# Shaping a nanobody against a Bradyrhizobium DUF6894 family protein

Target, a DUF6894 family protein (possibly one domain of it): MMRHPHFPSMPHYHFELANGHRIPDPRGLDCKDNEDAIAKAHQIANAMAVEVGETPRCLVVVDDEGNDLCKVPIALSP

Starting binder, a nanobody: QVQLVESGGGSAQPGGSLRLSCAVSGSAFIILEAGWFRQAPGKQRELVARINVVADKINYADSVKGRFTISRDNGWNTVYLQSNSLKPEDSAVYYCNVRVLNLVNVEKYDYWGQGTQVTVSS

Co-folded model of the target and the binder:
């Protein structure tokens, strides 16, 4: 009775494309937690594979505090 | 969903300059490509300038090379076209276009603005 249920906002993450320097993801995406964000990053990296061609790049998962949580390689299309 | 709003069009004299802006709004997407196209009456829409974000490459139509410069802010909220040394042949409706990866469903989409008129008189 004293408190209503509060629906906390989901943590927010950014997926930055990296190849020596970073291309930001200014909008980001709400994910359940770090593990969910990393799983999402793998889906994104797979979708981007045809876009990167033969240049090696990775997708960096960045949290709301600006920390790099992981780097996901984007598979090259031979 | 992504929305694009162009601005900065208008009238110019030959040799003048205009700076076109494309405000990009929405959530949960990454821009893969951004560009400007134009269409004059009775002509087909043509590419003016394009940034390929993933390849880190910019392409210009031969007709604008050295006169027009495509750019964007650091946050990719706005894409610009600095149009210098304008000619009557540059008169057209200019359209902003972005190709995005939607982060929710991991699908790719193209979006177009409504266009902004550029008129270069003699």
């Amino acid at each position: 009775m004293m408190r209503h249920p509060h629906f906390p906002s989901m943590p927010h993450y950014h997926f930055e494309l990296a190849n020596g320097h970073r291309i930001p993801d200014p909008r980001g995406l709400d994910c359940k937690d770090n593990e969910d964000a990393i799983a999402k990053a793998h889906q994104i990296a797979n979708a981007m594979a045809v876009e990167v061609g033969e240049t090696p790049r990775c997708l960096v998962v960045v949290d709301d505090e600006g920390n790099d949580l992981c780097k996901v390689p984007i598979a090259l299309s031979p | 969903q992504v929305q694009l709003v162009e601005s900065g069009g208008g009238s110019a004299q030959p040799g003048g300059s205009l700076r076109l802006s494309c405000a990009v709004s929405g959530s949960a997407f990454i821009i893969l490509e951004a560009g400007w196209f134009r269409q004059a009456p009775g002509k087909q829409r043509e590419l003016v300038a394009r940034i390929n974000v993933v390849a880190d490459k910019i392409n210009y139509a031969d007709s604008v090379k050295g006169r027009f410069t495509i750019s964007r802010d650091n946050g990719w909220n706005t894409v610009y076209l600095q149009s210098n040394s304008l000619k009557p042949e540059d008169s057209a409706v200019y359209y902003c276009n972005v190709r995005v990866l939607n982060l929710v469903n991991v699908e790719k989409y193209d979006y177009w603005g409504q266009g902004t008129q550029v008129t270069v008189s003699s």

The target site combines helix residues K40, Q43, I44 and A47, strand residues F15, L17 and L59, and loop residues including I23 to L29, M48, E54, T55 and R57. Initially, the binder's CDR1 loop lies by target R27, CDR2 by target L17 and I23, and CDR3 against the helix.

All structures and binding outcomes here are computed predictions, not measurements. Numbering is sequential along each chain, rather than by an antibody scheme. Each step mutates the current lead, the best binder so far, beginning with the starting design.

## Step 1

Q: With G26D and L101G, is the binder predicted to become less sticky toward the target?

A: Yes, much less sticky. In the current lead, the backbone of CDR1's G26 hydrogen-bonds to target R27, and CDR3's L101 rests on target I44 and A47. The variant has no reliable pose. Removing leucine's hydrophobic side chain is a plausible cause, but G26D may contribute.

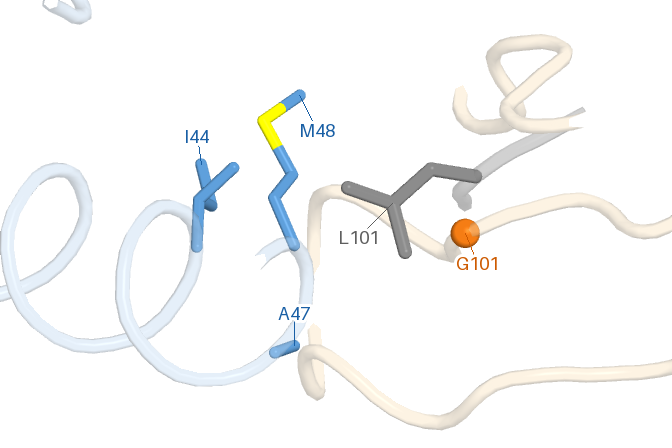
L101G near target I44, A47 and M48, with the old side chain gray, the new one orange and target residues blue. In every panel, a dashed line is a polar contact in that particular model; the description keeps to bonds found in a majority of the models.

## Step 2

Q: Do F29I and V53I strengthen predicted binding?

A: No, it stays about the same, and the current lead stands. Binder residue 29 in CDR1 still leans on target R27, and residue 53 in CDR2 on target I23. These hydrophobic swaps seem to do the same jobs as before.

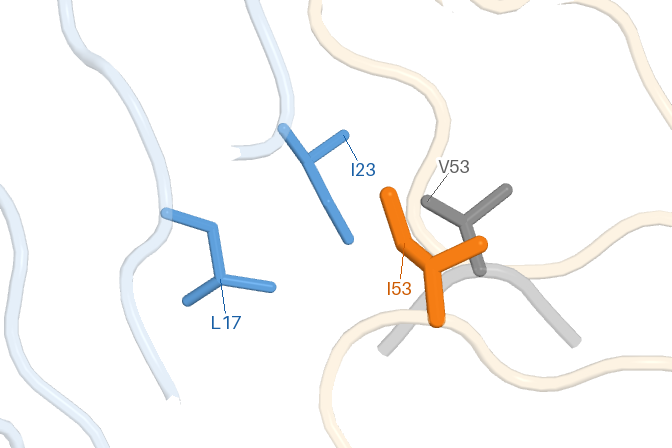
V53I beside target L17 and I23.

## Step 3

Q: Could L32F and V106A weaken the interaction?

A: Yes, the prediction is weaker. In CDR1, L32 only grazes target M48 and E51, whereas F32 presses on E51. In CDR3, A106 keeps valine's contact with target Q43, but binder L103 loses its backbone hydrogen bond to target K40. A smaller side chain may support this loop less well, though either mutation could be responsible.

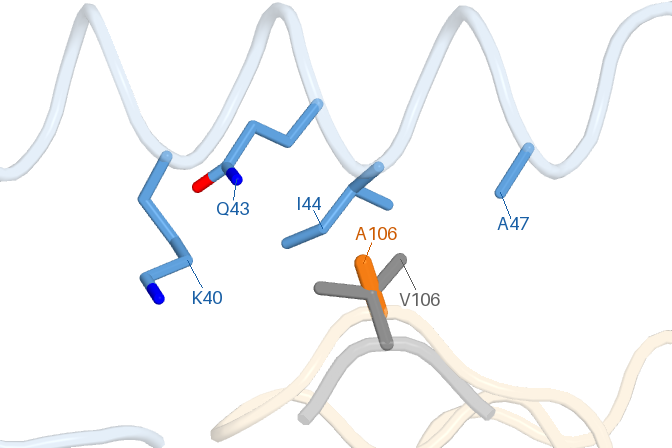
V106A near target K40, Q43, I44 and A47.

## Step 4

Q: Do A28V and L101Y make the modelled binder less sticky?

A: Yes, far less. Binder A28 in CDR1 only brushes target R27, G28 and L29, while L101 sits on target I44 and A47. The variant cannot be placed with confidence. Tyrosine may fit the helix poorly, but valine's part is unresolved.

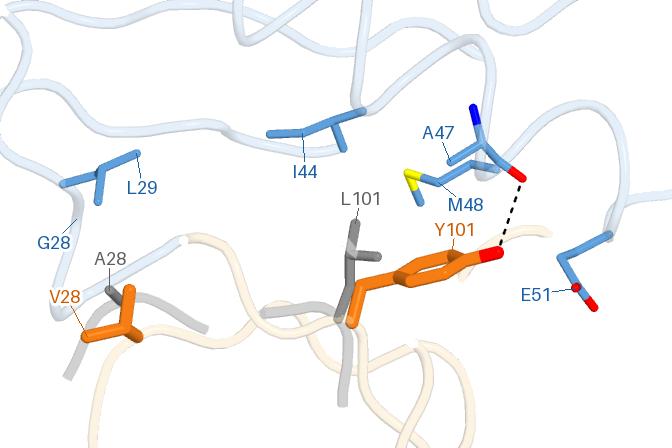
L101Y and A28V with target G28, L29, I44, A47, M48 and E51.

## Step 5

Q: Are V54I and R99Y expected to strengthen binding?

A: No, expected binding stays about the same, and neither is kept. In CDR2, I54 retains valine's contacts with target L17 and V52 and its backbone hydrogen bond to target R57, but leaves target E51. In CDR3, Y99 gives up arginine's salt bridge to E51, suggesting that this bridge is dispensable.

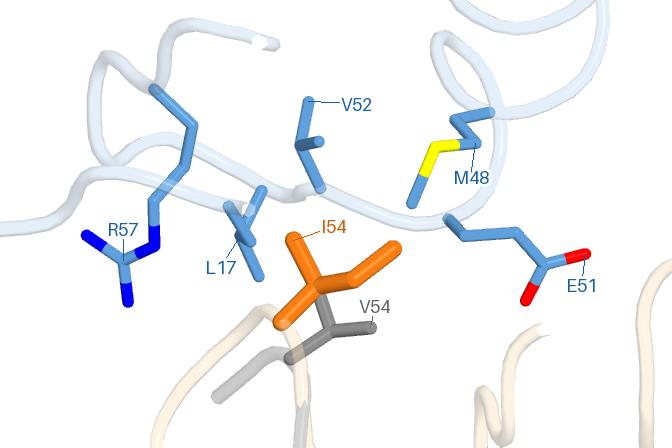
V54I among target L17, M48, E51, V52 and R57.

## Step 6

Q: Could G26Y and V104P weaken the interaction?

A: Yes, they likely weaken it greatly. Binder Y26 trades glycine's backbone hydrogen bond to target R27 for side-chain packing, and binder V24 and F29 lose their hold on R27. In CDR3, P104 keeps valine's backbone bond to target K40, but neighboring L103 loses its own. Both loops may be disturbed.

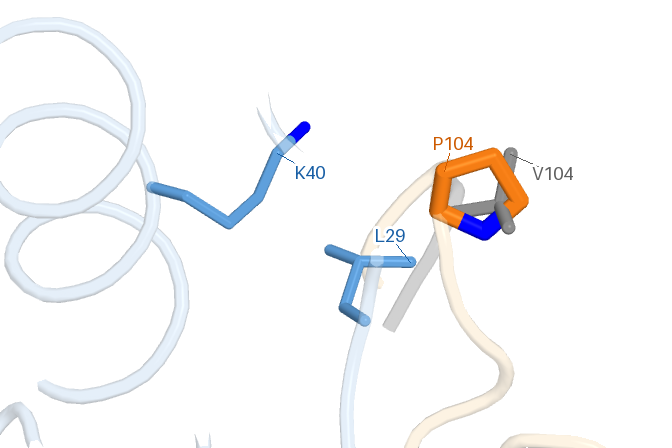
V104P near target L29 and K40.

## Step 7

Q: With G26M and I30R, is the binder predicted to be less sticky?

A: Yes, by a wide margin. In CDR1, I30 scarcely reaches target F15 and D25, whereas R30 hydrogen-bonds to the backbone of target F15, I23 and P24 and meets M48. Meanwhile, M26 loses glycine's bond to target R27, and binder V24, F29 and N77 also release it. The new bonds may not repay the cost of tucking a charge among hydrophobic residues.

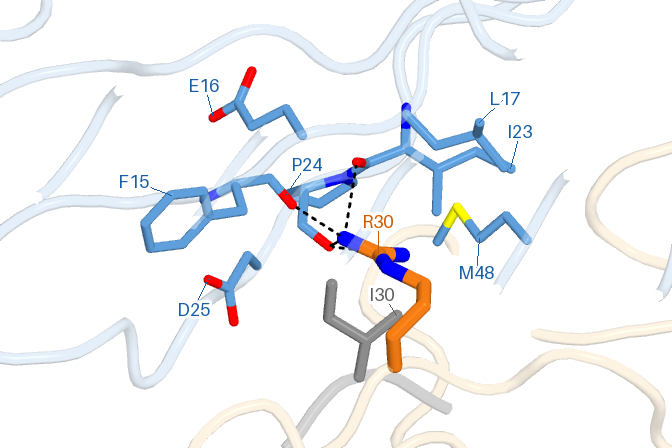
I30R near target F15, I23, P24, D25 and M48.

## Step 8

Q: Do D56N and L101P strengthen predicted binding?

A: No, it gets much weaker. Binder D56 in CDR2 lies only loosely against target R57, while L101 covers target I44 and A47. No dependable pose emerges for the variant. Proline shortens the side chain and constrains the backbone, which may spoil the helix contact, though D56N also removes a charge.

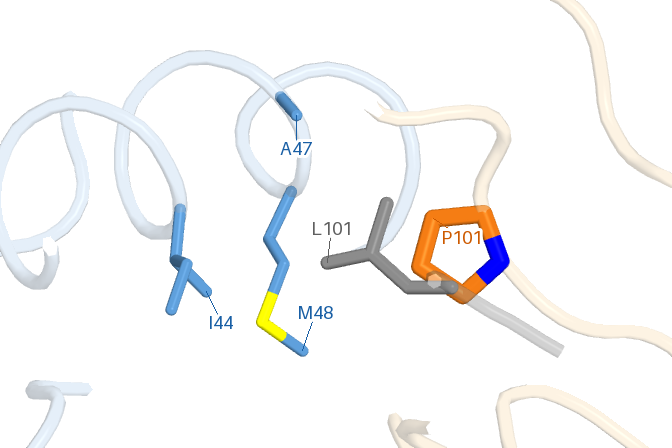
L101P laid onto the earlier design's pose, beside target I44, A47 and M48.

## Step 9

Q: Could F29I and V53D weaken the interaction?

A: Unlikely; they should strengthen it, and this variant becomes the current lead. Binder I29 keeps phenylalanine's contact with target R27. Where V53 touches target I23, D53 instead packs against target L17 and R57 and forms a salt bridge with R57. Binder N52 gains a hydrogen bond to target E54, while binder V54 swaps its backbone bond to R57 for packing.

The variant in step 2 differs only in having isoleucine at 53, so the gain points to aspartate, probably through its charge pairing.

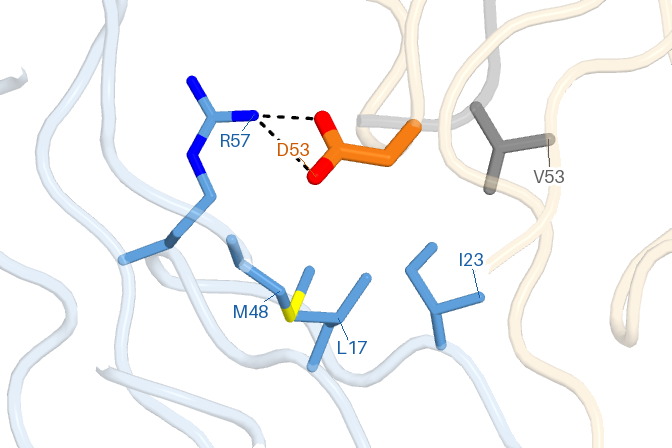
V53D among target L17, I23, M48 and R57.

## Step 10

Q: Do L32F and L103F leave the modelled binder less sticky?

A: Yes, much less. Binder residue 32 moves from target M48 to E51. In CDR3, L103 contacts target L29 and I44, whereas F103 lies against F15, D25 and I44 and loses the backbone bond to target K40. Binder N52 also releases target E54. Either ring may be nudging the binder out of position.

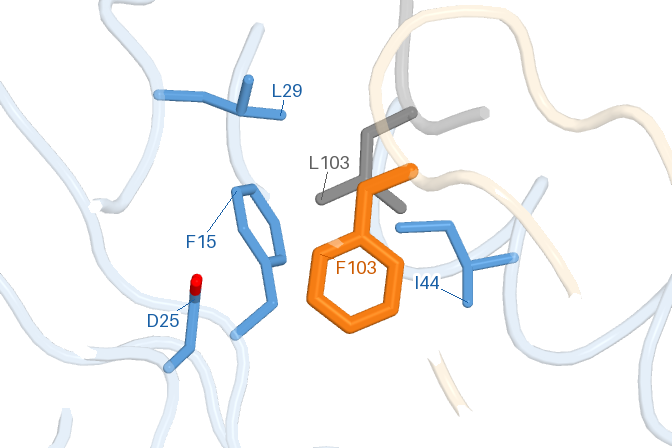
L103F near target F15, D25, L29 and I44.

## Step 11

Q: Are L32G and L101F expected to strengthen binding?

A: No, expected binding is far weaker. Binder G32 loses leucine's contact with target M48. F101 leaves target I44, keeps A47 and spreads onto M48, V50 and E51. Binder E33 ends up near target E51, adding a backbone hydrogen bond but bringing like charges together. Lost hydrophobic fit and repulsion may both contribute.

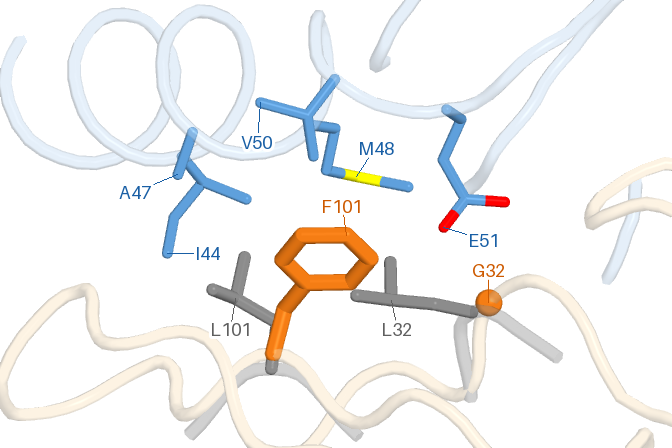
L101F and L32G with target I44, A47, M48, V50 and E51.

## Step 12

Q: Could G26Q and A28P weaken the interaction?

A: Unlikely; the prediction is stronger, and both join F29I and V53D in the current lead. Binder Q26 loses glycine's hydrogen bond to target R27, and P28, like alanine, only skims target R27, G28 and L29. Binder V24 and I29 release R27, while binder I30 gains target M48 and binder V106 gains target I44.

The mutated residues' own contacts do not explain the gain. Proline may stiffen CDR1 in a useful shape, but neither mutation is tested alone.

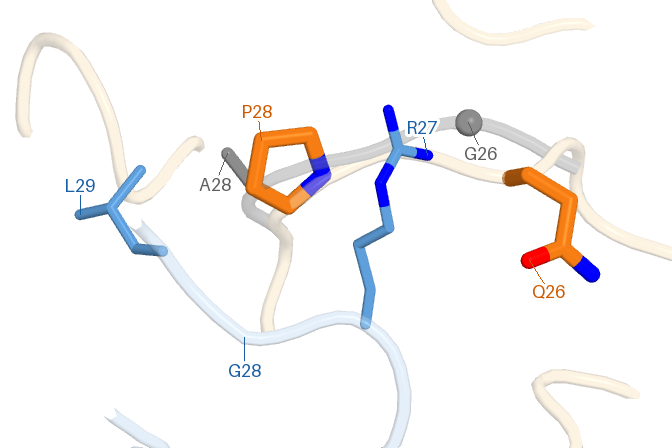
A28P and G26Q beside target R27, G28 and L29.

## Step 13

Q: With I30R and D53V, is the binder predicted to be less sticky?

A: Yes, far less. Binder R30 exchanges isoleucine's packing on target M48 for a hydrogen bond to the backbone of target P24. V53 cannot form the salt bridge to target R57 and only brushes target L17, N19 and I23. Both losses plausibly matter.

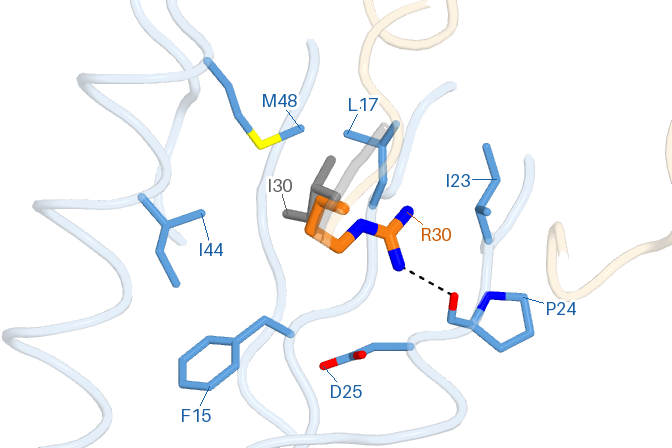
I30R near target F15, L17, P24, D25 and M48.

## Step 14

Q: Do I30Y and K108V strengthen predicted binding?

A: No, it gets much weaker. Binder Y30 keeps target M48 and adds L17, but binder D53 loses L17, as though crowded out. In CDR3, V108 touches target E51 but cannot replace lysine's hydrogen bond to the backbone of target A47. Either change could account for the drop.

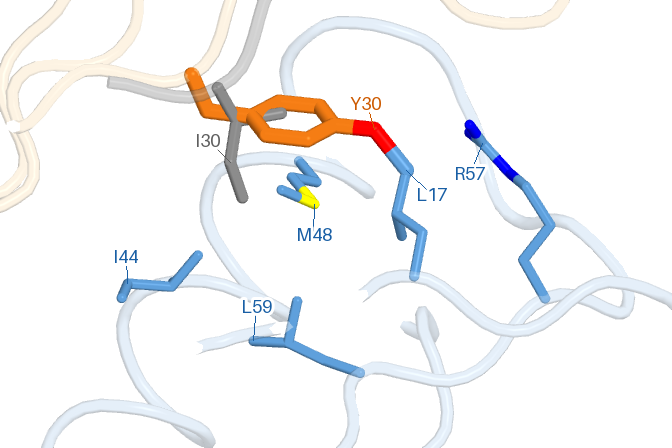
I30Y among target L17, I44, M48, R57 and L59.

## Step 15

Q: Could P28S and D53V weaken the interaction?

A: Yes, they likely weaken it sharply. Where binder P28 makes only light contact, S28 hydrogen-bonds to the backbone of target G28. V53 again forfeits the salt bridge to target R57, and binder N52 loses target E54. This supports a role for aspartate, although removing proline may also cost something.

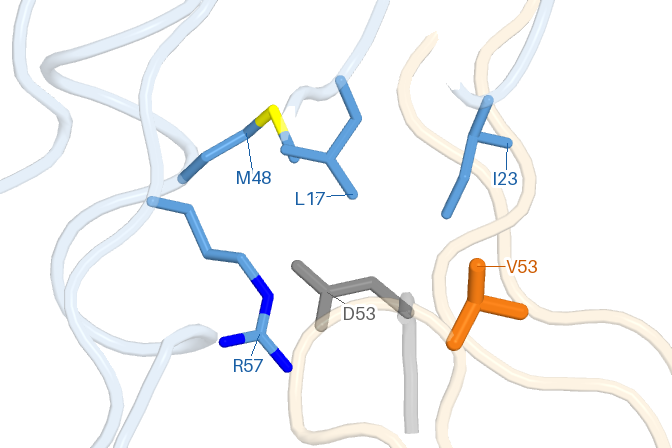
D53V near target L17, I23, M48 and R57.

## Step 16

Q: Do S27G and N52Q make the modelled binder less sticky?

A: Yes, less sticky. Binder residue 27 in CDR1 hardly meets target R27 in either form. In CDR2, Q52 loses asparagine's hydrogen bond to target E54 and finds no stable partner, while binder D53 loses its salt bridge to target R57. The longer amide may upset this polar network, though glycine could also loosen CDR1.

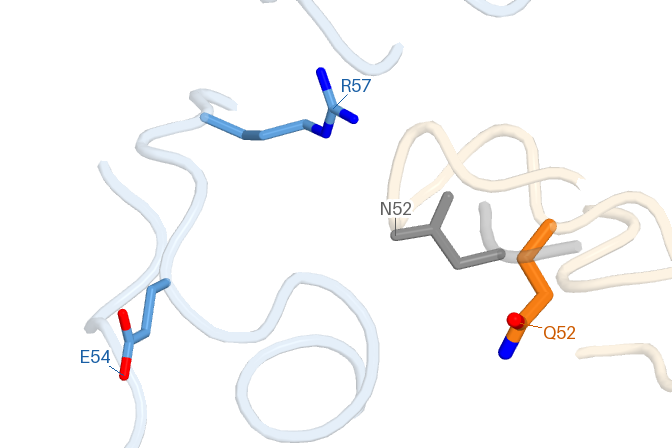
N52Q near target E54 and R57.

## Step 17

Q: Are D53E and L103F expected to strengthen binding?

A: No, expected binding is much weaker. Binder E53 keeps aspartate's salt bridge to target R57 and contact with L17, but no longer packs against R57. F103 retains leucine's contacts with target F15, I44 and K40 and adds D25 and L29. Binder N52 loses target E54. These modest changes do not fully explain the drop; the larger side chains may strain the fit.

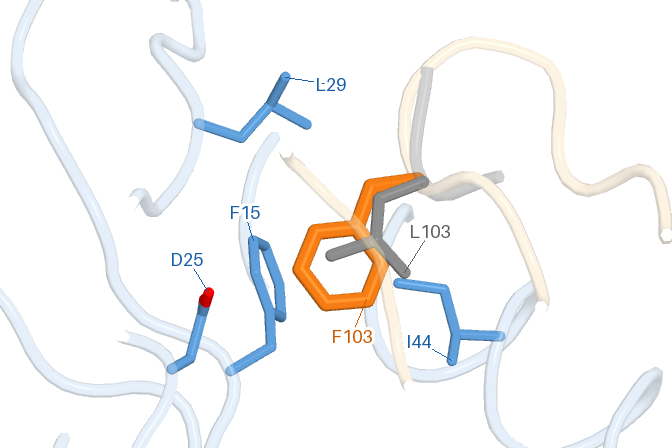
L103F among target F15, D25, L29 and I44.

## Step 18

Q: Could D56Y and L103W weaken the interaction?

A: Yes, they likely weaken it severely. In the current lead, D56 hydrogen-bonds to target T55 and forms a salt bridge with R57, despite lying near negatively charged target E54. Y56 gives up those bonds, packing on target N19, T55 and R57 and bonding to N19's backbone. W103 adds target D25 but loses leucine's backbone bond to K40. Both substitutions may trade well-placed polar contacts for bulk.

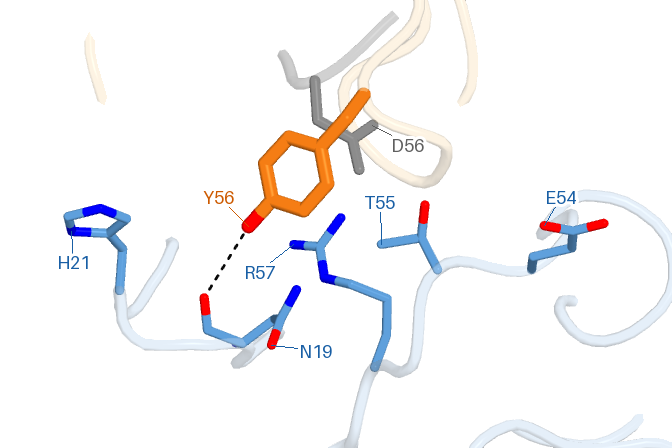
D56Y near target N19, H21, E54, T55 and R57.

## What this target wants from a binder

The best design comes from step 12. It carries G26Q, A28P, F29I and V53D, has a confidently modelled interface, and is predicted to bind better than the start.

Final binder: QVQLVESGGGSAQPGGSLRLSCAVSQSPIIILEAGWFRQAPGKQRELVARINDVADKINYADSVKGRFTISRDNGWNTVYLQSNSLKPEDSAVYYCNVRVLNLVNVEKYDYWGQGTQVTVSS

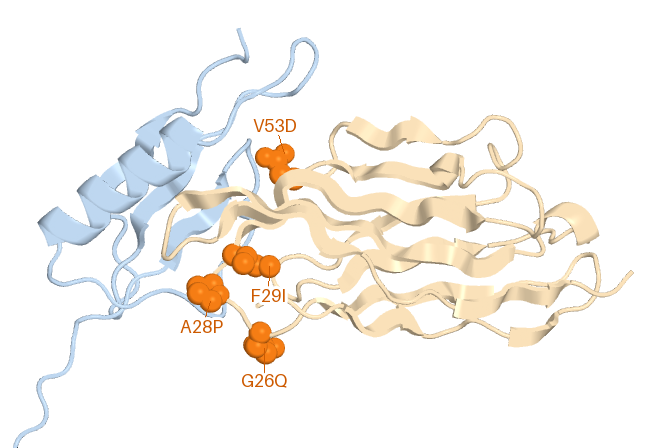
The final complex, with the target pale blue, the binder pale orange and side chains that differ from the start as orange spheres.

In CDR2, the predictions favor short polar side chains: binder D53 and D56 pair with target R57, and binder N52 hydrogen-bonds to target E54. Aspartate at 53 has the most direct support. The N52 bond disappears in every weaker variant after step 9, though that may be a symptom rather than a cause.

Elsewhere, they favor medium-sized aliphatic side chains. Binder L101 covers target I44, A47 and M48, binder L103 meets F15 and I44, binder V106 meets Q43 and I44, and binder I30 and L32 rest on M48. Hydrogen bonds complete the fit, from the backbone of binder 103 and 104 to target K40 and from binder K108 to the backbone of target A47. Binder Q26 and P28 are favored together, even with little grip on target R27.

The predictions discourage replacing binder L101, putting aromatic rings at 32 or 103, placing arginine or tyrosine at 30, and removing the acids at 53 or 56. Because every mutation comes with a partner, these warnings are inferences. Throughout, extra contacts alone do not ensure better predicted binding.